# Side-chain replacements in an antibody Fv directed at PqqD

The target is coenzyme PQQ synthesis protein D (PqqD) from Bacillota: MKIKEGYLVREIADCYIVVPVGERVIEFKGIMTLNDTGNFIWRCLTEDISYNQLLTSILDEYEIDEVTAKADLDDFIQSARESGVLEE

The starting binder is an antibody Fv: VH: QVQLKESGPGLVAPSQSLSITCTVSGFSLKDYVANWVRQPPEKGLEWLGMIGGKKYKDYNSALKSRLSITKDNSKSQVFLKMNSLQTDDTARYYCAMLGIYEERAYWGQGTLVTVSA VL: NIMMTQSPSSLAVSAGEKVTMSCKSSQSVFLEQINLNYLAWYQQKPGQSPKLLIYWASFRYSGVPDRFTGSGSGTDFTLTINSVQTEDLAVYYCHQFFVHQTFGGGTKLEIK

The two are predicted to dock like this:
Amino acid sequence: MKIKEGYLVREIADCYIVVPVGERVIEFKGIMTLNDTGNFIWRCLTEDISYNQLLTSILDEYEIDEVTAKADLDDFIQSARESGVLEE
Amino acid sequence: QVQLKESGPGLVAPSQSLSITCTVSGFSLKDYVANWVRQPPEKGLEWLGMIGGKKYKDYNSALKSRLSITKDNSKSQVFLKMNSLQTDDTARYYCAMLGIYEERAYWGQGTLVTVSA
Amino acid sequence: NIMMTQSPSSLAVSAGEKVTMSCKSSQSVFLEQINLNYLAWYQQKPGQSPKLLIYWASFRYSGVPDRFTGSGSGTDFTLTINSVQTEDLAVYYCHQFFVHQTFGGGTKLEIK
Repeated sequence: MKIKEGYLVREIADCYIVVPVGERVIEFKGIMTLNDTGNFIWRCLTEDISYNQLLTSILDEYEIDEVTAKADLDDFIQSARESGVLEE
Repeated sequence: QVQLKESGPGLVAPSQSLSITCTVSGFSLKDYVANWVRQPPEKGLEWLGMIGGKKYKDYNSALKSRLSITKDNSKSQVFLKMNSLQTDDTARYYCAMLGIYEERAYWGQGTLVTVSA
Repeated sequence: NIMMTQSPSSLAVSAGEKVTMSCKSSQSVFLEQINLNYLAWYQQKPGQSPKLLIYWASFRYSGVPDRFTGSGSGTDFTLTINSVQTEDLAVYYCHQFFVHQTFGGGTKLEIK
């Protein structure tokens, strides 16, 4: 899975906001804002990565338990699917 | 320091093709949208196209049939190819990071391309 | 394509005067979902590459003096220079990056 091309993350007014570029402007659904963890997950998804590899990267970065990391990742993936930015 | 540097042929004969390379330093090209813009002598700016990801491209609709934009992230290079040049394609050609990237709003110095018989 | 119409095409003012210039797009460049206008203003001094002044219609780019102010939304945009300095001699371009990208024809500012 990876983020579709044509979506960028920018810090605007102290918030990470997903910004569509070009034709993505027409198809973009809703709004997607990210916290620091979400921004990290987004950066990992700039290239194709499996769920388990991404979970490992989160656990290596944040010294949190696996249950918490899975919940955060699942929430991110659900938001990305709803916004239409995820390519599986 | 961020730099964009265009390298082109200078002089091109009519009906030939133009190839220009933009070399980027000071940031990772893969995360950003690169643009090509031209400016004929004593005229305004004309956007030619952009490349965001490897396959994510957009072109000026009037010029689309003659343009190809590609990039190589490992070499930090963006490429412009334009076919079937005519004398009214004489311009300064810029690569640029335009308005979408407030922290990366940089322009190269441009390269002059003259189309003359 | 979204057409960008700038007015006036040129003007001349004395240093210290207030200048306003207009940019109108043929279609809205406002994206409601993120509450942003896909519009920028560029300054091009003689013999130089363009430089970004304003992005998202009203955000001043780093290092741009406070005398430069962008305003407007949707289809109607204004660049204001509150007290023109001699170094502000340039052509000013508006730029939409909503659907494709389009520059306006420019407004040439002369001093004196």

Binder residues are marked HC (heavy chain) or LC (light chain), and unmarked residues belong to the target. Numbering is sequential along each chain and follows no antibody scheme. Every verdict on binding, like every structure, comes from prediction rather than measurement.

The site includes strand residues from Tyr7 to Pro20, helical residues Glu23 to Ile26, and nearby loops. In the starting model, the heavy chain's CDR-H2 loop lies against Glu5, Gly6 and Val21, while CDR-H3 meets Leu8 and Arg10. The light chain covers a largely nonpolar surface that includes Ile17, Val19, Pro20, Val25 and Phe28.

## HC Lys30Thr and HC Gly53Tyr

In silico, this mutant's affinity falls far below that of the starting design. HC Lys30 originally forms a salt bridge with Glu47, and HC Gly53 only grazes Glu5. Threonine cannot keep the charge pair, and tyrosine adds bulk, but the mutant cannot be placed reliably on the target, so neither replacement can be singled out. The start remains the working design.

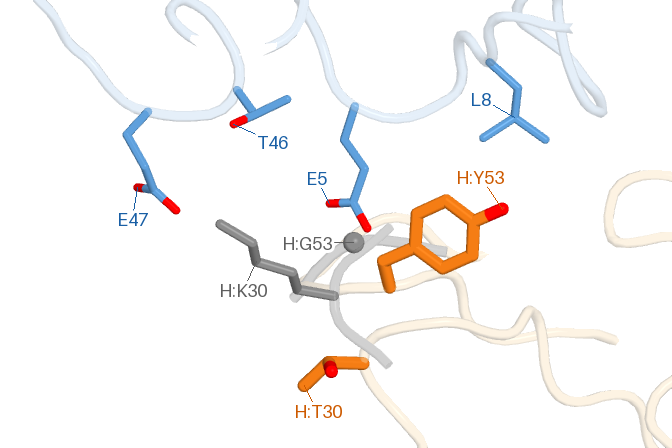
HC Lys30Thr and HC Gly53Tyr are shown near Glu5, Leu8, Thr46 and Glu47, with old side chains gray, new ones orange and target residues blue. Each close-up shows one of several predicted models, with close polar atoms joined by dashes; the description keeps to bonds found in a majority of the models.

## HC Lys55Gly

Predicted binding after HC Lys55Gly is weaker, and the replacement is dropped. The lysine makes a backbone hydrogen bond to Glu5, whereas the mutant yields no trustworthy complex. Glycine allows a much wider range of backbone angles, so it may loosen the loop that presents this bond.

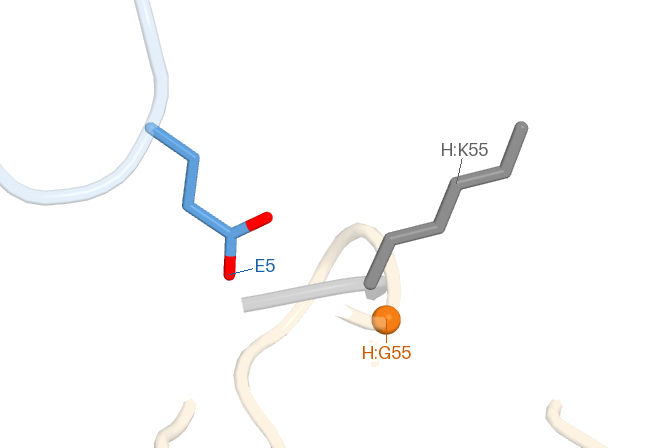
HC Lys55Gly is shown beside Glu5.

## LC Leu31Ile and LC Phe98Leu

Consider LC Leu31Ile with LC Phe98Leu. The pair is predicted to hurt binding severely and is discarded. LC Leu31 rests against Pro20 and Val25, and LC Phe98 also meets Val25. Both replacements stay hydrophobic, but one moves a branch point and the other removes a ring. Shape may therefore matter around Val25, although the mutant's modelled position is too uncertain to confirm this.

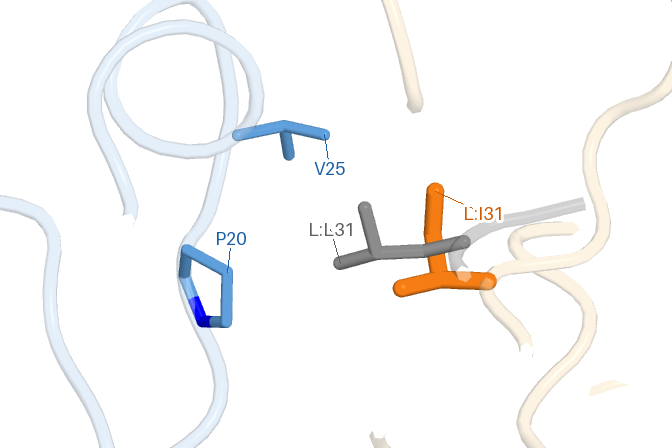
LC Leu31Ile is shown with Pro20 and Val25.

## HC Asp58Asn

Computed binding strength for HC Asp58Asn seems higher than for the working design. The aspartate has no lasting contact, but asparagine lies against Glu23 and hydrogen-bonds to its backbone. LC Val99 also settles onto Glu23, Val25 and Ile26. Asparagine is nearly the same size as aspartate, so the likely advantages are its hydrogen-bond donor and the removal of a negative charge near a glutamate. This mutant becomes the working design.

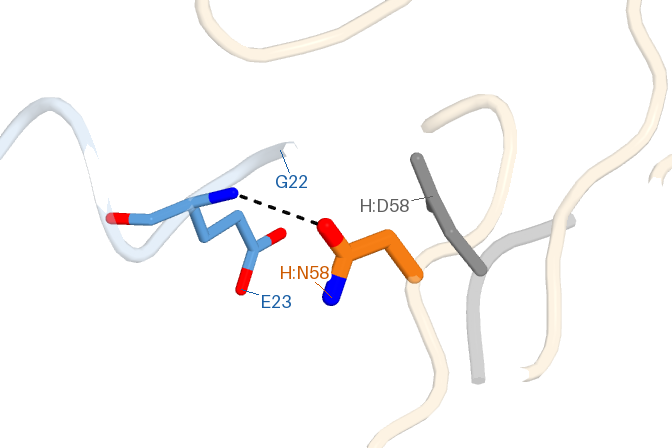
HC Asp58Asn is shown with Gly22 and Glu23.

## HC Lys55Glu

In silico, the affinity of HC Lys55Glu improves on the working design, and the replacement is kept. In the current model the lysine only brushes Glu5, while glutamate makes a backbone hydrogen bond to it. HC Lys54 gains a similar bond, and HC Tyr56 and HC Tyr101 close onto Val21, though HC Asn58 loses its bond to the Glu23 backbone. Attraction cannot explain a glutamate succeeding beside Glu5, so a better-seated loop is the more plausible cause.

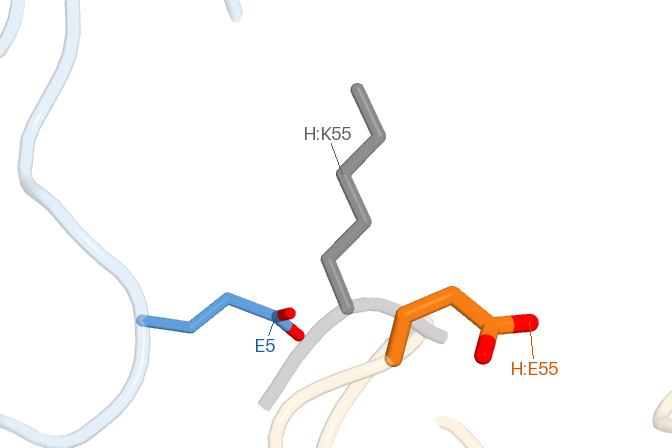
HC Lys55Glu is shown beside Glu5.

## HC Glu103Ile

Predicted binding after HC Glu103Ile is about the same, so the working design stands. Either side chain makes only glancing contact with Arg10, and the mutant adds a contact between HC Lys54 and Glu5. In this setting, the position appears too loosely engaged for its charge to matter much.

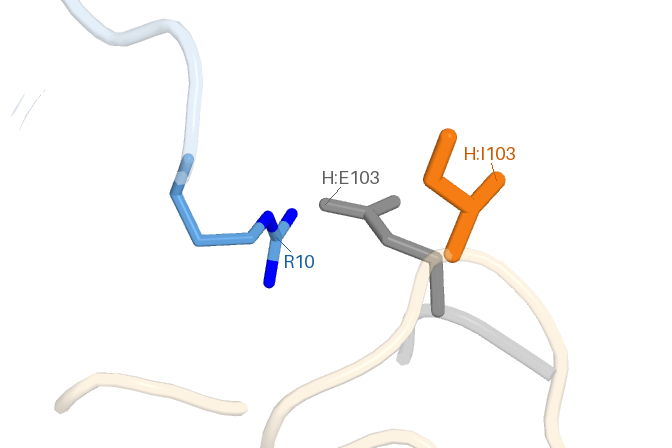
HC Glu103Ile is shown beside Arg10.

## LC Trp56Gln and LC Val99His

Take LC Trp56Gln together with LC Val99His. They greatly weaken modelled binding and are not kept. LC Trp56 covers Val19, and LC Val99 touches Glu23, Val25 and Ile26. No dependable structure emerges for the mutant. Both replacements put more polar groups against mostly nonpolar surface, a reasonable explanation that does not tell us which costs more.

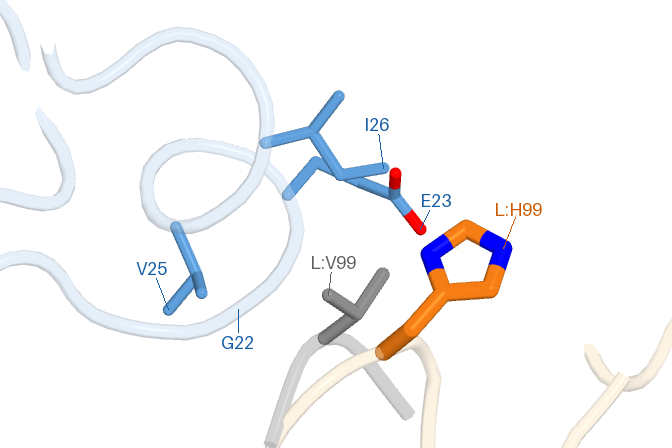
LC Val99His is shown with Gly22, Glu23, Val25 and Ile26.

## LC Tyr38Phe and LC Val99Tyr

With LC Tyr38Phe and LC Val99Tyr, computed binding strength seems lower than for the working design. Lacking a hydroxyl, LC Phe38 loses the hydrogen bond to the Pro20 backbone, and it contacts Val19 instead of Val25. LC Tyr99 keeps Glu23 and Ile26 but loses Val25, as does LC Leu31. New contacts from HC Asn58 and LC His100 to Glu23 apparently fail to compensate, and the pair is set aside.

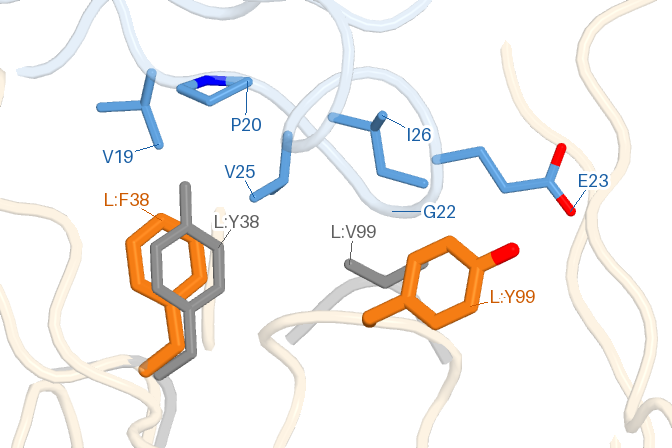
LC Tyr38Phe and LC Val99Tyr are shown with Val19, Pro20, Glu23, Val25 and Ile26.

## HC Ala105Asp

In silico, affinity declines with HC Ala105Asp, leaving the working design unchanged. Neither residue holds a contact with the target. Elsewhere, HC Tyr56 loses both its packing and its hydrogen bond at Val21, while HC Lys54 gains packing against Glu5. The effect is presumably indirect and may depend on the surrounding residues; the contacts do not reveal its route.

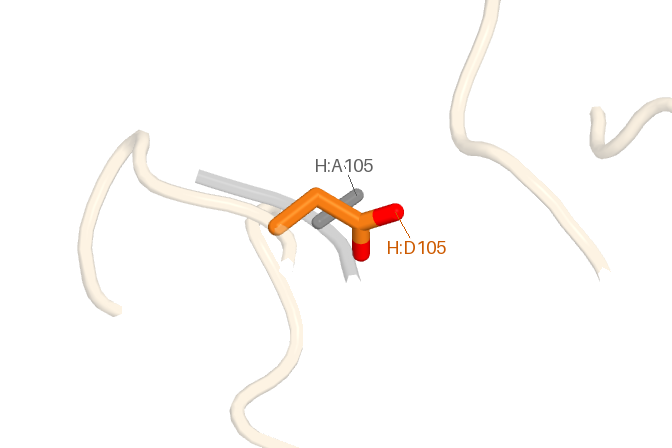
HC Ala105Asp is shown with no target residue close enough to draw.

## HC Lys54Thr and LC Tyr38Phe

Predicted binding after HC Lys54Thr and LC Tyr38Phe is weaker, and neither is retained. HC Lys54 offers a backbone hydrogen bond to Glu5 and a salt bridge to Glu47; threonine bonds only to Glu5. LC Phe38 stays on Val25 but again lacks the bond to Pro20. This recurring loss suggests that the hydroxyl is useful, although neither mutant tests it alone.

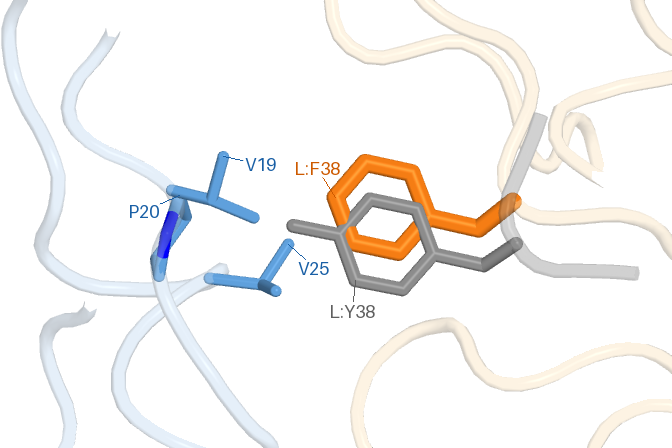
LC Tyr38Phe is shown with Val19, Pro20 and Val25.

## LC Tyr55His

Consider the framework replacement LC Tyr55His. It is predicted to hurt binding and is rejected. The tyrosine just reaches Arg10, and the smaller histidine makes no persistent contact, while LC His100 picks up Glu23. These small differences do not readily explain the decline.

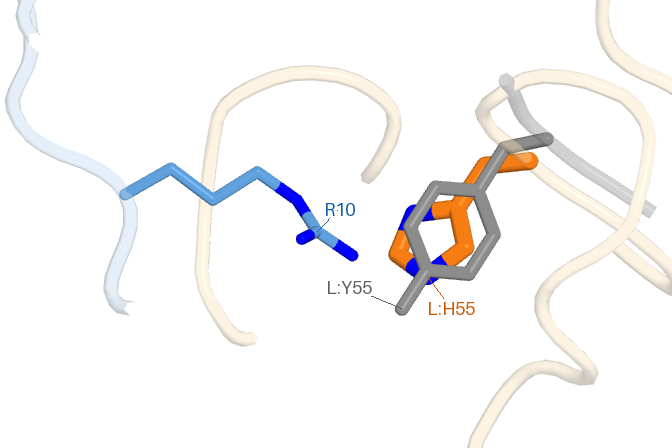
LC Tyr55His is shown near Arg10.

## HC Asn58His and LC Val99Ala

Computed binding strength for HC Asn58His with LC Val99Ala seems far lower than for the working design, which stays as it is. Histidine still touches Glu23 but loses asparagine's hydrogen bond to it. Alanine gives up valine's hold on Glu23, Val25 and Ile26, probably because a methyl group is too short. HC Glu55 also loses its bond to Glu5, so either chain could account for the drop.

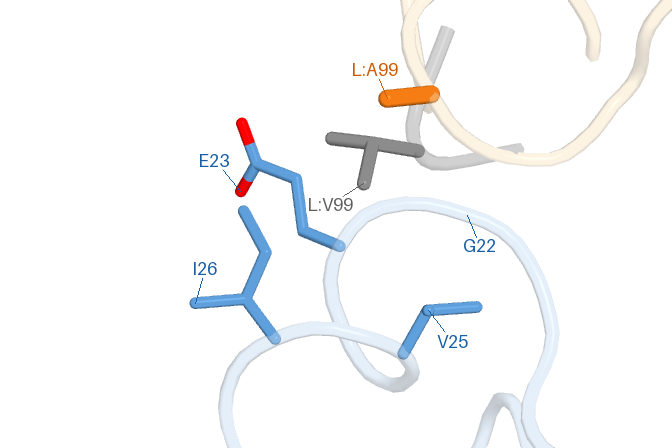
LC Val99Ala is shown with Gly22, Glu23, Val25 and Ile26.

## LC Ile34Tyr

In silico, the affinity of LC Ile34Tyr falls below that of the working design, so isoleucine stays. It sits on Ile17 and Val19. Tyrosine leaves Val19, spreads over Ile17, Val18, Phe28 and Ile31, and hydrogen-bonds to the backbones of Val18 and Met32. Despite further gains at Glu23 and Ile31, its neighbors suffer: LC Leu31 loses Val25, LC Gln33 its bond to Phe28, and LC Leu36 its contact with Ile12. The large ring seems to gain its contacts at the expense of the rest of CDR-L1.

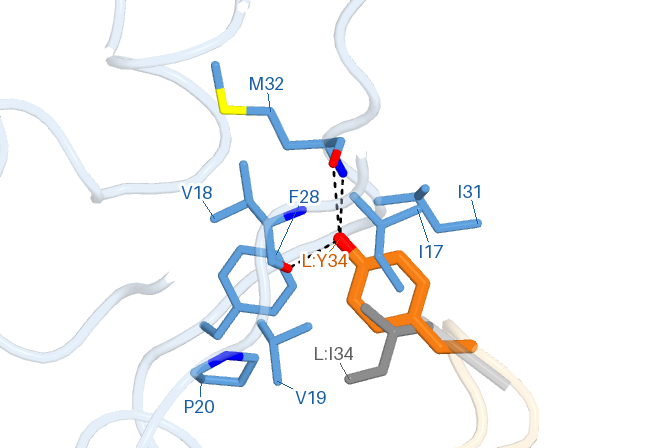
LC Ile34Tyr is shown with Ile17, Val18, Val19, Phe28, Ile31 and Met32.

## HC Gly52Phe and LC Val99Ile

Predicted binding after HC Gly52Phe and LC Val99Ile is stronger, and both enter the working design. Where glycine scarcely reaches Glu5, phenylalanine lies across Gly6 and Leu8. LC Ile99 keeps Val25 and Ile26 but leaves Glu23, which gains contact with LC His100 and a bond from HC Asn58 to its backbone. HC Met50 loses Val21. Burying more nonpolar surface probably helps, but the credit cannot be divided between the replacements.

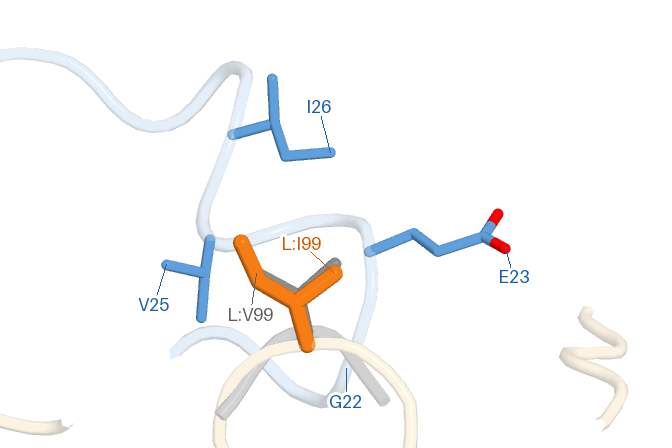
LC Val99Ile is shown with Gly22, Glu23, Val25 and Ile26.

## HC Arg104Lys

Now take HC Arg104Lys. It leaves modelled binding essentially unchanged and is not adopted. Neither side chain engages the target consistently, and both are positively charged, so the interface probably sees little difference.

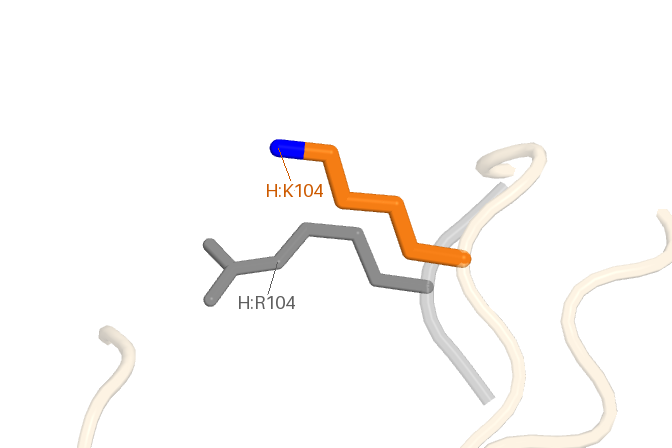
HC Arg104Lys is shown with no target residue within drawing range.

## HC Gly53Tyr and LC Gln33Ala

For HC Gly53Tyr with LC Gln33Ala, computed binding strength seems level with the working design, which is retained. HC Tyr53 turns a marginal contact with Glu5 into a backbone hydrogen bond. LC Ala33 still touches Phe28 and Gly30 but lacks glutamine's bond to the Phe28 backbone. HC Phe52 and HC Lys54 gain packing, while HC Tyr56 stops packing against Val21 and HC Asn58 leaves Glu23. Gains and losses may cancel; in any case, tyrosine is tolerated at HC position 53 in this setting.

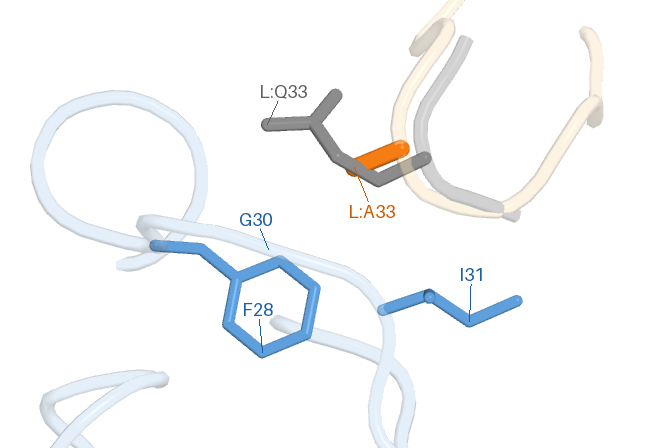
LC Gln33Ala is shown with Phe28, Gly30 and Ile31.

## HC Glu103Ile and HC Ala105Asp

In silico, HC Glu103Ile with HC Ala105Asp improves affinity over the working design, and both are kept. By now HC Glu103 forms a salt bridge with Arg10; isoleucine gives this up but still lies against the arginine. HC Asp105, like the alanine, has no stable contact. HC Gly99 gains a backbone hydrogen bond to Arg10, and HC Phe52 extends to Glu5 and Tyr7, while HC Tyr56 loses its packing against Val21 and HC Asn58 leaves Glu23.

Tested separately, these replacements are respectively neutral and harmful in the predictions. Together they may reshape CDR-H3, but the working design has since acquired HC Phe52 and LC Ile99, so cooperation cannot be distinguished from the change of background.

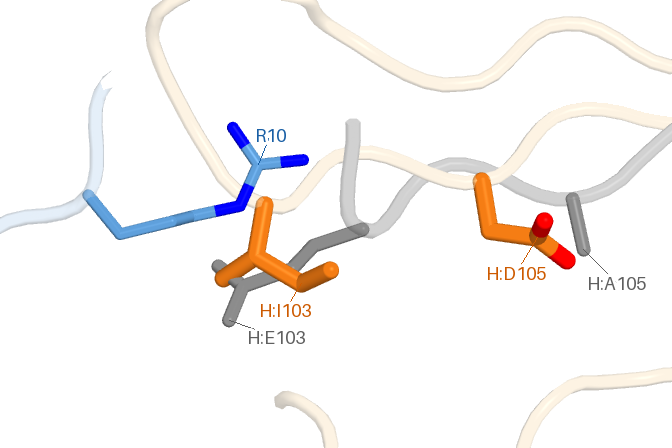
HC Glu103Ile and HC Ala105Asp are shown with Arg10.

## The resulting design

The best design overall has this sequence: VH: QVQLKESGPGLVAPSQSLSITCTVSGFSLKDYVANWVRQPPEKGLEWLGMIFGKEYKNYNSALKSRLSITKDNSKSQVFLKMNSLQTDDTARYYCAMLGIYEIRDYWGQGTLVTVSA VL: NIMMTQSPSSLAVSAGEKVTMSCKSSQSVFLEQINLNYLAWYQQKPGQSPKLLIYWASFRYSGVPDRFTGSGSGTDFTLTINSVQTEDLAVYYCHQFFIHQTFGGGTKLEIK

It carries HC Gly52Phe, HC Lys55Glu, HC Asp58Asn, HC Glu103Ile, HC Ala105Asp and LC Val99Ile. Its predicted binding is far better than that of the start, and its interface is modelled with confidence.

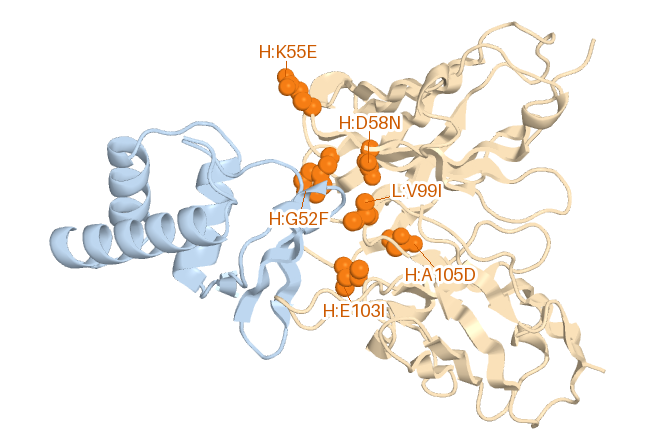
The whole final complex is shown with the target pale blue, the binder pale orange and the side chains that differ from the start as orange spheres.

## What PqqD asks of a binder

On the light chain, the predictions favor closely fitted hydrophobic side chains. LC Leu31, LC Tyr38, LC Phe98 and LC Ile99 surround Val25, while LC Ile34, LC Tyr38 and LC Trp56 cover Val19. Tyrosine at LC position 38 also bonds to the Pro20 backbone. Valine or isoleucine appears to suit LC position 99; alanine, histidine and tyrosine occur only in poorer mutants, though always with a second replacement.

On the heavy chain, the predictions favor aromatic packing combined with backbone hydrogen bonds. HC Phe52 covers Glu5 through Leu8 and Val21, HC residues 54 to 56 bond to Glu5, and HC Tyr56 reaches the backbones of Val21, Glu23 and Arg24. In CDR-H3, HC Gly99, HC Ile100, HC Tyr101 and HC Ile103 follow the strand from Leu8 to Arg10. Neutral asparagine is preferred to aspartate at HC position 58, even though its contact with Glu23 does not persist.

The models argue against glycine at HC position 55, tyrosine at LC position 34 and histidine at LC position 55. Less directly, they discourage uncovering Val25 or placing polar groups against the nonpolar patch. They favor HC Asp105 only alongside HC Ile103 in the later background, so that pair is best judged together in the design that will carry it.